A nanobody against ribosomal protein uS17

The target was bacterial uS17, an RNA-binding protein of the small ribosomal subunit. Its site was a surface of strands and adjoining loops, where hydrophobic side chains lay among polar and charged ones.

Target sequence: MPRKRLTGIVVSDKMDKTVVVAVEKLVQHPLYKKYVKRTKKYHAHDERNECKIGDVVEIEETRPLSKTKRWRVVRIIQRFEPERVVKEKEDIQEEIEAVEGKGGVES

Starting nanobody: QVQLQESGGGLVQPGGSLRLSCAASGDTLSLIHMGWYRQSPGKQRELVATIDSLGIPRHVYSVKGRFTISRENAKNAWYLQMNSLKPEDTGVYYCHAIDMYSRESWGQGTQVTVSS

Co-folded model of the target and the binder:
């Protein structure tokens, strides 16, 4: 029986052999019947510590590895080189801070 | 799955600017990751910039500060603003997308030529 696979974006890579993957799902609004996106975060096993923040990965359901870790990374669909990922992470933090400032004022 | 169409390529002098557009059609709500690749003559296709569904852009080091990826959700489109163009930026630029089902889609490419 095939295990569930999900596609998402790595949002944290600070833990040993574990990444946090943000997975978007389409959920039908019960009243309006339109689909909306909802984000859920998963802890996924990354045995070789290969995933970096911003990578697009595929995760697969597995037996429980811990209380919160029931998924493993099976494929990196899109990655940056480690040096570029590090510099891009710094730039993303600056852009997030700028967007949060604007969004808080003009929303 | 989505269909992607690039536009905005052309011939430009060094130091000039171009804005590439990628229009998506089909199952666009499923997209989670969008980007631009380029392929220079004699080289492999390489990543240039990405933007995810959270709106977080990422640029490779060689274009950082010169190129800016952005998206316009209302039009199912994303853009690559290319400033301070160099001859090394010459190549075919492809838009790229990944959806929530791990499906990748590519455009047909648009030529960018930077020369005197």
């Amino acid at each position: 029986m095939p295990r569930k696979r999900l596609t998402g974006i790595v949002v944290s890579d600070k833990m040993d052999k574990t990444v946090v993957v943000a997975v978007e799902k389409l959920v039908q609004h019960p009243l309006y019947k339109k689909y909306v996106k909802r984000t859920k975060k998963y802890h996924a096993h990354d045995e070789r510590n290969e995933c970096k923040i911003g990578d697009v990965v595929e995760i697969e359901e597995t037996r429980p590895l811990s209380k919160t870790k029931r998924w493993r990374v099976v494929r990196i669909i899109q990655r940056f080189e480690p040096e570029r990922v590090v510099k891009e992470k710094e730039d993303i933090q600056e852009e997030i801070e700028a967007v949060e400032g604007k969004g808080g004022v003009e929303s | 799955q989505v269909q992607l169409q690039e536009s905005g390529g052309g011939l430009v002098q060094p130091g000039g600017s171009l804005r590439l557009s990628c229009a998506a059609s089909g199952d666009t709500l499923s997209l989670i990751h969008m980007g631009w690749y380029r392929q220079s003559p004699g080289k492999q296709r390489e990543l240039v910039a990405t933007i995810d569904s959270l709106g977080i852009p990422r640029h490779v080091y060689s274009v950082k500060g010169r190129f800016t990826i952005s998206r316009e959700n209302a039009k199912n489109a994303w853009y690559l603003q290319m400033n301070s163009l160099k001859p090394e930026d010459t190549g075919v630029y492809y838009c790229h997308a990944i959806d929530m089902y791990s499906r990748e889609s590519w455009g047909q490419g648009t030529q960018v030529t930077v020369s005197s």

All structures and binding outcomes described here were predicted by computation, and none came from an experiment. Residues are numbered sequentially along each chain, without an antibody numbering scheme.

In the starting model, the binder's CDR1 loop reached target Thr7, Leu26, Lys37 and Val56. CDR2 met target Ile9 and Glu24 and joined the framework around target Phe80, while CDR3 ran from target Leu26 past Thr7 to Ile77 and Gln78. Each variant was made from the best design so far, called the baseline, and compared with it.

The first variant changed proline 57 to asparagine in CDR2 and aspartate 99 to serine in CDR3. Predicted affinity was about the same. Position 57 had no lasting target contact in either form, and position 99 only grazed target Thr7, so little seemed to depend on them. The starting design remained the baseline.

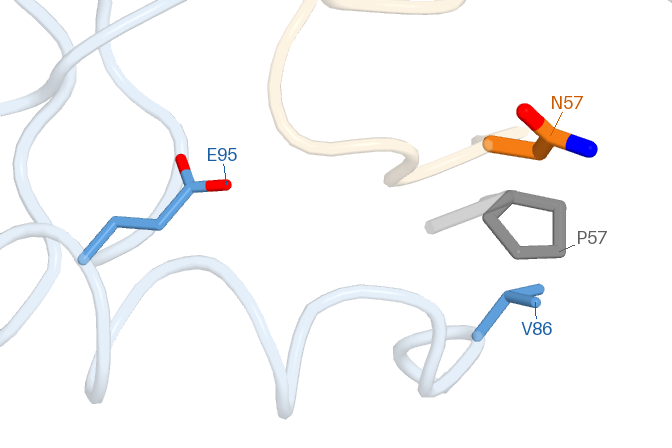
Proline 57 to asparagine, with the old side chain in gray, the new one in orange, and target Val86 and Glu95 in blue. These views use one predicted model apiece and draw its polar contacts as dashes; some don't hold up in repeat predictions, and the text doesn't count them.

Changing leucine 29 to tryptophan in CDR1, aspartate 99 to glutamine and serine 102 to glycine in CDR3 was predicted to impair binding. Tryptophan kept leucine's contact with target Leu26 and its backbone hydrogen bond to target Lys37. Glycine, like serine, bonded to target Thr7, though necessarily through its backbone. These contacts did not explain the decline, and the edits were dropped.

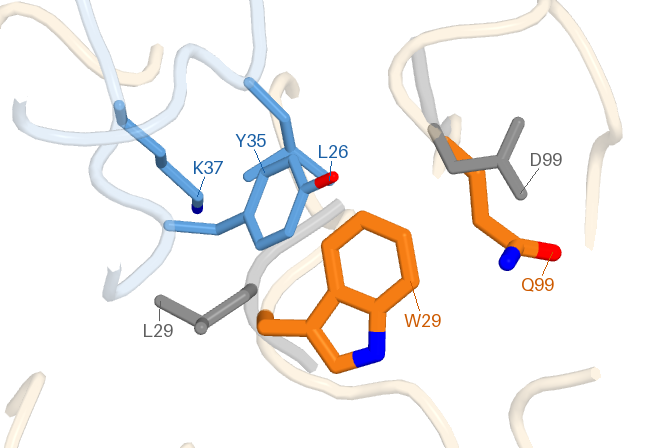
Leucine 29 to tryptophan and aspartate 99 to glutamine, with target Leu26, Tyr35 and Lys37.

The next variant combined leucine 54 to phenylalanine, isoleucine 56 to methionine and arginine 58 to asparagine in CDR2 with serine 102 to alanine. Predicted affinity was higher, and all four edits entered the baseline. Leu54 had lacked a steady partner, whereas the phenylalanine ring lay against target Ile9, Ala22, Glu24 and Thr39. Met56 made no lasting contact, Asn58 kept target Phe80 but lost Gly54, and Ala102 traded the hydrogen bond to target Thr7 for packing against Glu58. Burial of nonpolar surface beneath the ring was a plausible source of the gain, although no edit was tested alone.

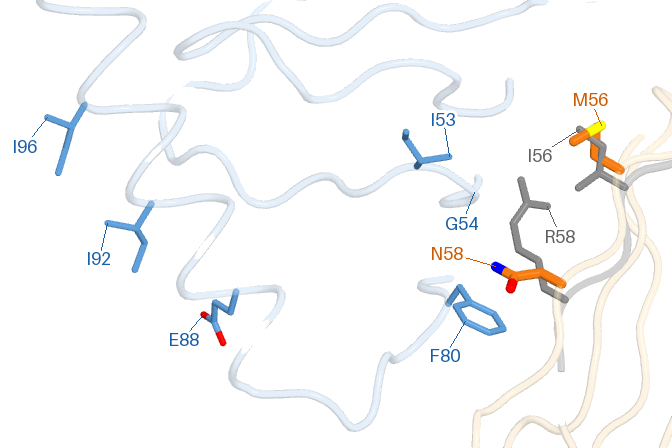
Arginine 58 to asparagine and isoleucine 56 to methionine, with target Ile53, Gly54 and Phe80.

With phenylalanine 54 changed to isoleucine, asparagine 58 to histidine and histidine 59 to tyrosine, predicted affinity was much lower. Isoleucine reached only target Ile9 of the ring's four partners, while positions 58 and 59 met target Phe80 much as before. This suggested that position 54 needed breadth as well as hydrophobicity. The baseline stood.

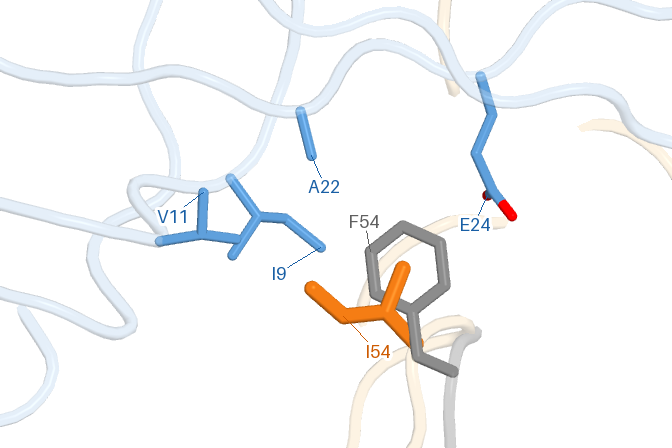
Phenylalanine 54 to isoleucine, with target Ile9, Ala22 and Glu24 and the old binder overlaid on the new pose.

Leucine 31 to tyrosine and isoleucine 32 to tyrosine in CDR1, with glutamate 104 to serine in CDR3, were predicted to impair binding severely. In the baseline, the Leu31 backbone bonded to target Lys37, Ile32 rested against target Thr7 and Glu24, and Glu104 brushed target Gln78. Two adjacent rings may have crowded the surface, but the variant could not be placed reliably and was set aside.

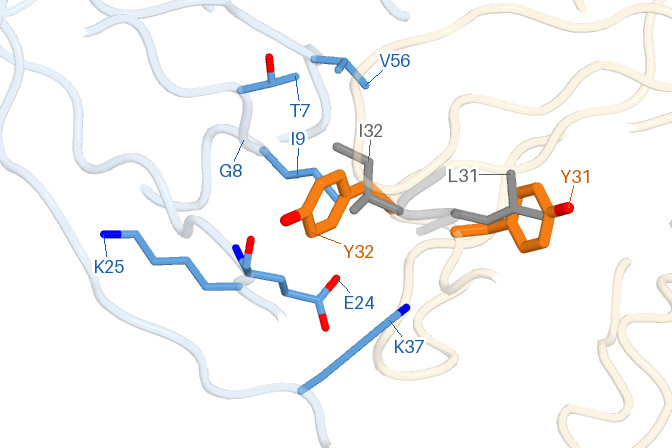
Leucine 31 and isoleucine 32 to tyrosine, overlaid on the baseline pose with target Thr7, Glu24 and Lys37.

Another variant changed leucine 31 to methionine, phenylalanine 54 to tyrosine and, in CDR3, tyrosine 101 to tryptophan. Its predicted affinity was far lower, so it was not kept. Positions 31 and 101 retained their contacts, but Tyr54 only skimmed the four target residues that phenylalanine had covered, and binder Ile98 lost its packing against target Gln78. The added hydroxyl, costly to bury without a partner, may have kept the ring from settling.

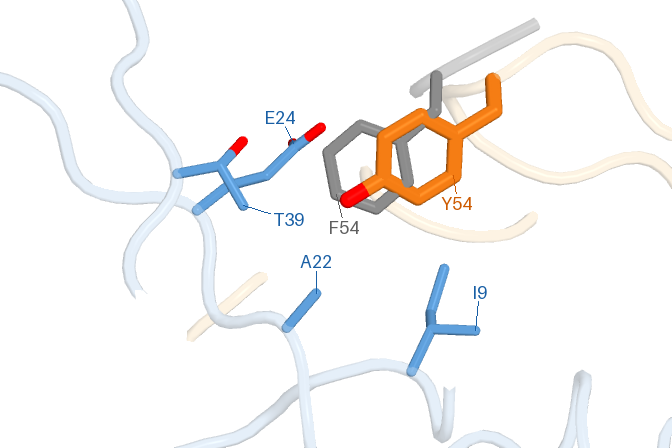
Phenylalanine 54 to tyrosine, with target Ile9, Ala22, Glu24 and Thr39.

Asparagine 58 to valine, aspartate 99 to glycine and methionine 100 to phenylalanine together lowered predicted affinity sharply. Valine still met target Phe80. In CDR3, Phe100 kept methionine's packing against target Glu24 and Leu26 but lost the backbone hydrogen bond to Thr7. The binder shifted, and the backbones of its Tyr101 and Ala102 bonded to that threonine instead. A rigid ring beside a flexible glycine may have reshaped the loop. The baseline was retained.

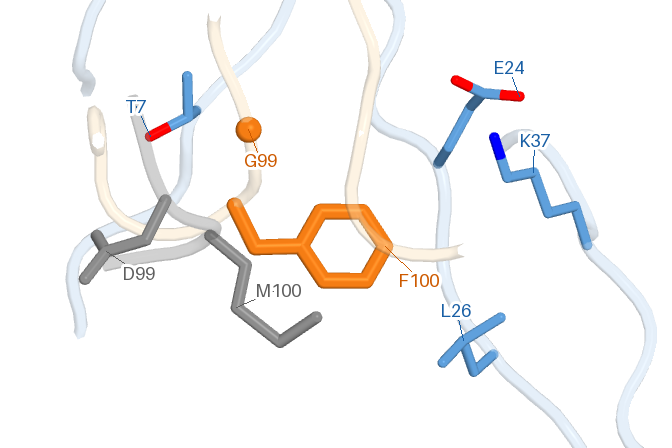
Methionine 100 to phenylalanine and aspartate 99 to glycine, with target Thr7, Glu24 and Leu26.

Three consecutive CDR2 edits, aspartate 52 to tyrosine, serine 53 to valine and phenylalanine 54 to tyrosine, were predicted to impair binding greatly and were discarded. No dependable model of the complex emerged. Valine lacked the hydroxyl with which Ser53 could bond to target Glu24, and tyrosine may have been too large for the place Asp52 had occupied against target Ile9.

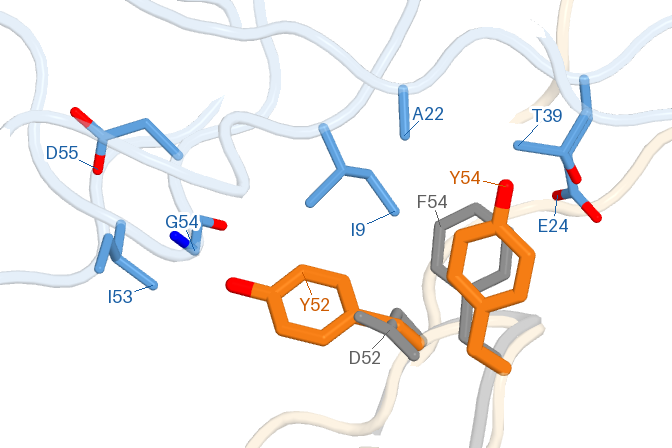
Aspartate 52 and phenylalanine 54 to tyrosine, overlaid on the baseline pose with target Ile9, Ala22 and Glu24.

When isoleucine 32 to tyrosine and phenylalanine 54 to tyrosine were joined by alanine 102 to proline, predicted affinity fell far below the baseline, which stayed in place. The binding geometry was uncertain. Both tyrosines had appeared in earlier unfavorable variants, and proline may also have constrained CDR3 where alanine had met target Glu58.

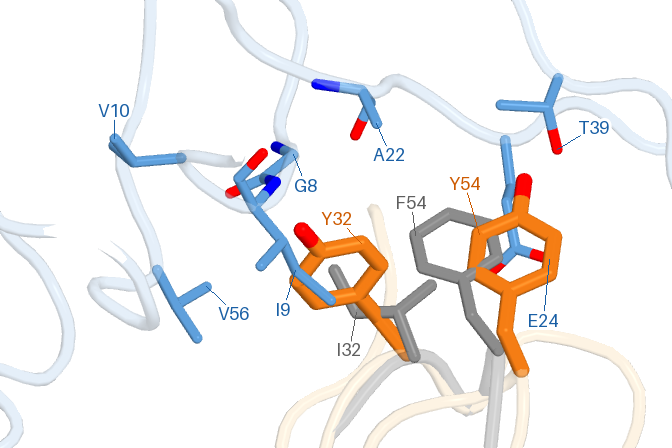
Isoleucine 32 and phenylalanine 54 to tyrosine, overlaid on the baseline pose with target Ile9, Glu24 and Val56.

The following variant carried leucine 29 to glycine, serine 53 to glutamine, phenylalanine 54 to glutamine and tyrosine 101 to tryptophan. It was predicted to bind much more weakly and was dropped. Its contacts could not be assigned, but it had lost the hydrophobic side chains that covered target Leu26 and the Ile9 patch, probably weakening two regions at once.

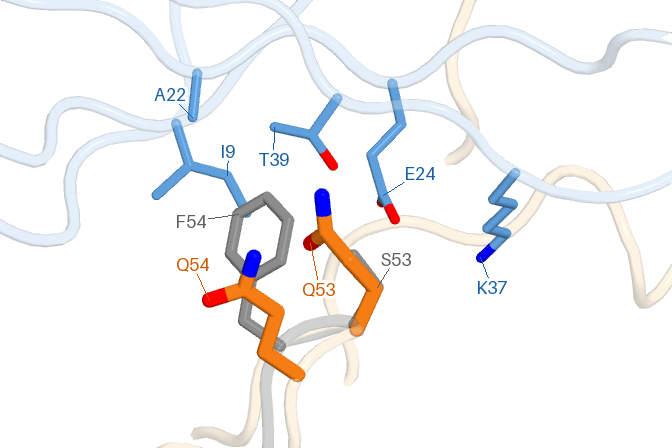
Serine 53 and phenylalanine 54 to glutamine, overlaid on the baseline pose with target Ile9, Glu24 and Thr39.

Isoleucine 98 to valine and alanine 102 to aspartate, both in CDR3, brought a large fall in predicted affinity, and neither was kept. With no trustworthy placement, only the old contacts offered clues. Valine shortened a side chain that had spanned target Val56, Ile77 and Gln78, while aspartate put a negative charge where target Glu58 could repel it.

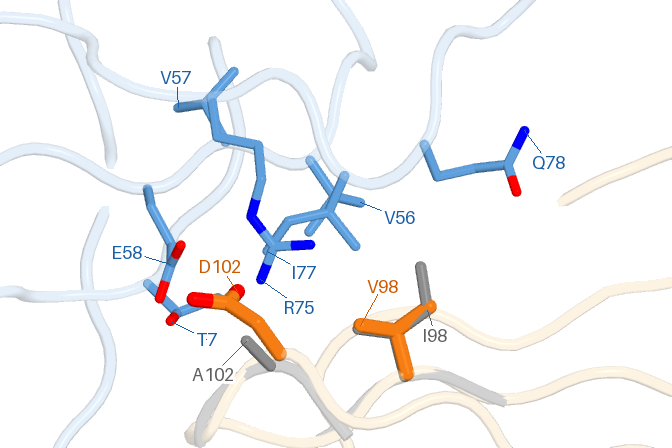
Isoleucine 98 to valine and alanine 102 to aspartate, overlaid on the baseline pose with target Val56, Glu58 and Ile77.

Changing threonine 50 to valine in CDR2 and tyrosine 101 to histidine was predicted to impair binding. Valine packed against target Phe80, which threonine only brushed in the baseline, and position 101 stayed at the fringe of target Thr7. The contacts left the loss unexplained, and the baseline held.

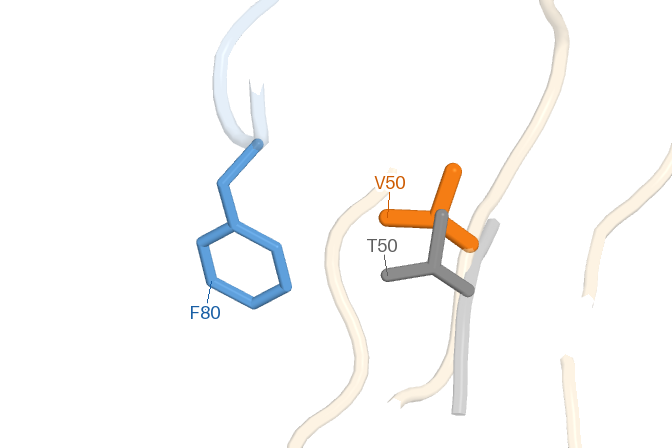
Threonine 50 to valine, with target Phe80.

For leucine 29 to arginine, phenylalanine 54 to leucine, aspartate 99 to histidine and alanine 102 to threonine, predicted affinity was much lower. This variant found no convincing orientation and was not adopted. Likely liabilities were a charged side chain facing hydrophobic target Leu26 and the return of Leu54, which had engaged the Ile9 patch poorly.

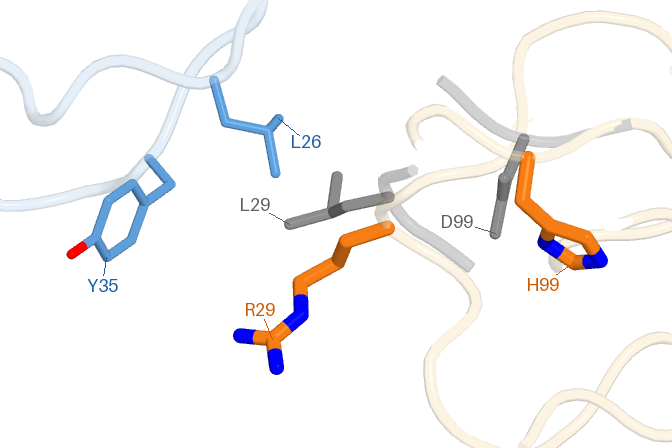
Leucine 29 to arginine and aspartate 99 to histidine, overlaid on the baseline pose with target Leu26 and Tyr35.

Histidine 33 to asparagine in CDR1, proline 57 to alanine and glutamate 104 to glutamine were predicted to improve binding, and all were carried forward. Asn33 preserved histidine's contact with target Val56 and added a hydrogen bond to target Gln78, which also gained contacts from binder Leu47 and His96. Gln104 settled against target Ile77, whereas glutamate had only grazed Gln78, and position 57 still had no steady partner. Amides both donate and accept hydrogen bonds, which may explain why asparagine suited the target glutamine.

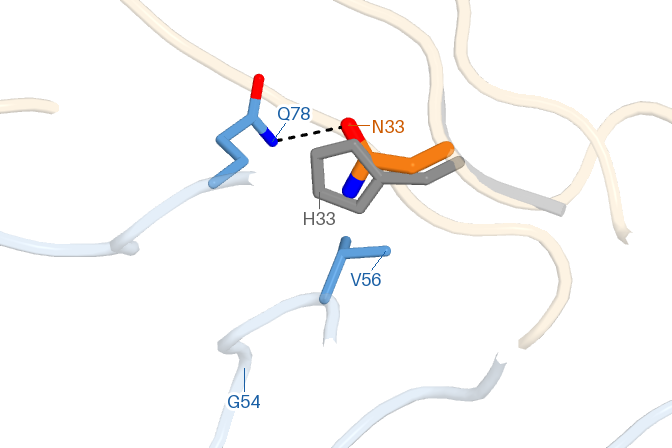
Histidine 33 to asparagine, with target Gly54, Val56 and Gln78.

Leucine 31 to isoleucine with aspartate 52 to asparagine raised predicted affinity and gave a new baseline. Position 31 kept its backbone bond to target Lys37, and position 52 stayed against target Ile9. The differences lay elsewhere: binder Thr50 bonded to target Gln78, binder Met56 reached target Phe80, and binder Leu47 moved from target Gln78 and Phe80 to Pro82. Removing a charge beside hydrophobic Ile9 may have eased burial, though the two edits were not separated.

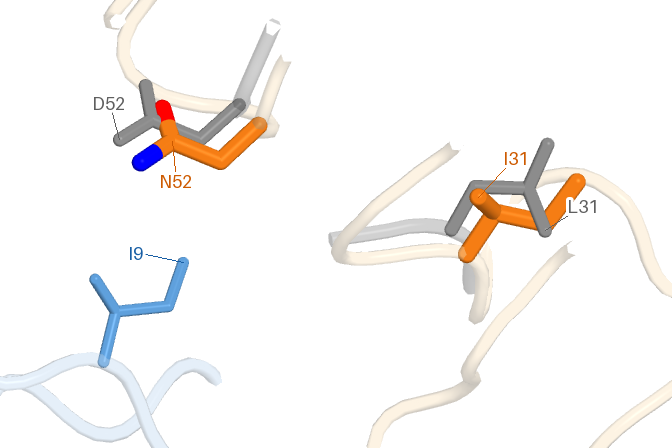
Leucine 31 to isoleucine and aspartate 52 to asparagine, with target Ile9.

Alanine 57 to tyrosine and, in CDR3, histidine 96 to glutamine left predicted affinity essentially unchanged. Before and after, these positions made only glancing contact with target Phe80 and Gln78, respectively. Binder Asn33 lost its bond to Gln78, suggesting that this bond alone was not decisive. Neither edit was kept.

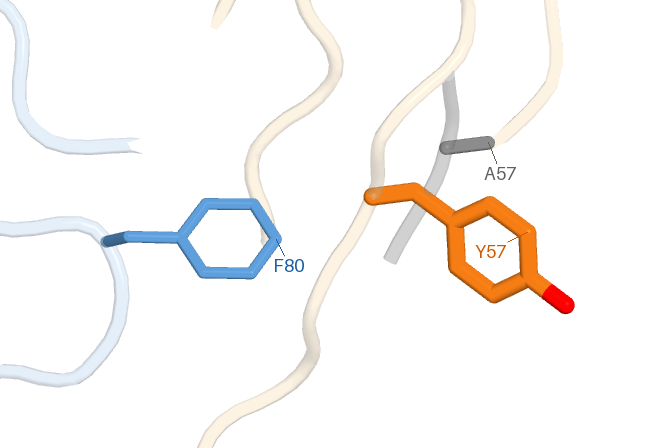
Alanine 57 to tyrosine, with target Phe80.

The best design therefore carried Ile31, Asn33, Asn52, Phe54, Met56, Ala57, Asn58, Ala102 and Gln104. Its predicted affinity was far higher than that of the starting nanobody, and its interface was modelled with confidence.

Final nanobody: QVQLQESGGGLVQPGGSLRLSCAASGDTLSIINMGWYRQSPGKQRELVATINSFGMANHVYSVKGRFTISRENAKNAWYLQMNSLKPEDTGVYYCHAIDMYARQSWGQGTQVTVSS

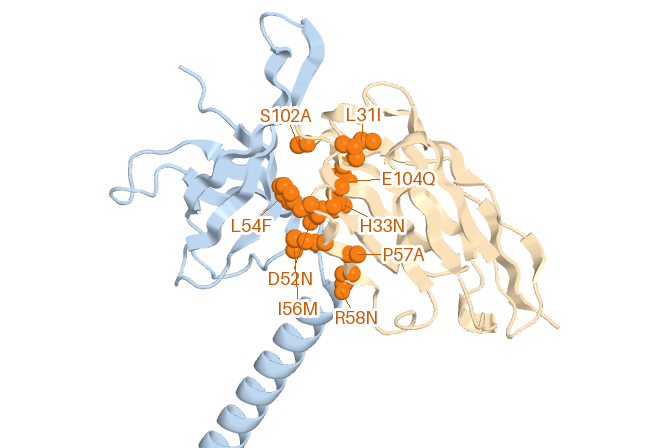
The final complex, with the target in pale blue, the binder in pale orange and side chains that differ from the start as orange spheres.

Overall, the predictions favored hydrophobic side chains on three target patches: binder Phe54 over Ile9 and Ala22, binder Leu29 and Met100 around Leu26, and binder Ile98 across Val56 and Ile77. Between these they favored neutral polar groups, with binder Asn33, Tyr37 and Thr50 bonding to target Gln78, Ser53 to target Glu24, and Asn58 to the backbone of target Phe80. The preferred designs also had amides in place of acids at binder positions 52 and 104, and a small alanine at 102 beside target Thr7 and Glu58.

The predictions disfavored every variant that replaced Phe54, along with those bearing aromatic rings at binder positions 32, 52 or 100, or a shorter residue at 98 paired with an acid at 102. Because edits always came in groups, each preference remained an inference, best supported for phenylalanine at position 54.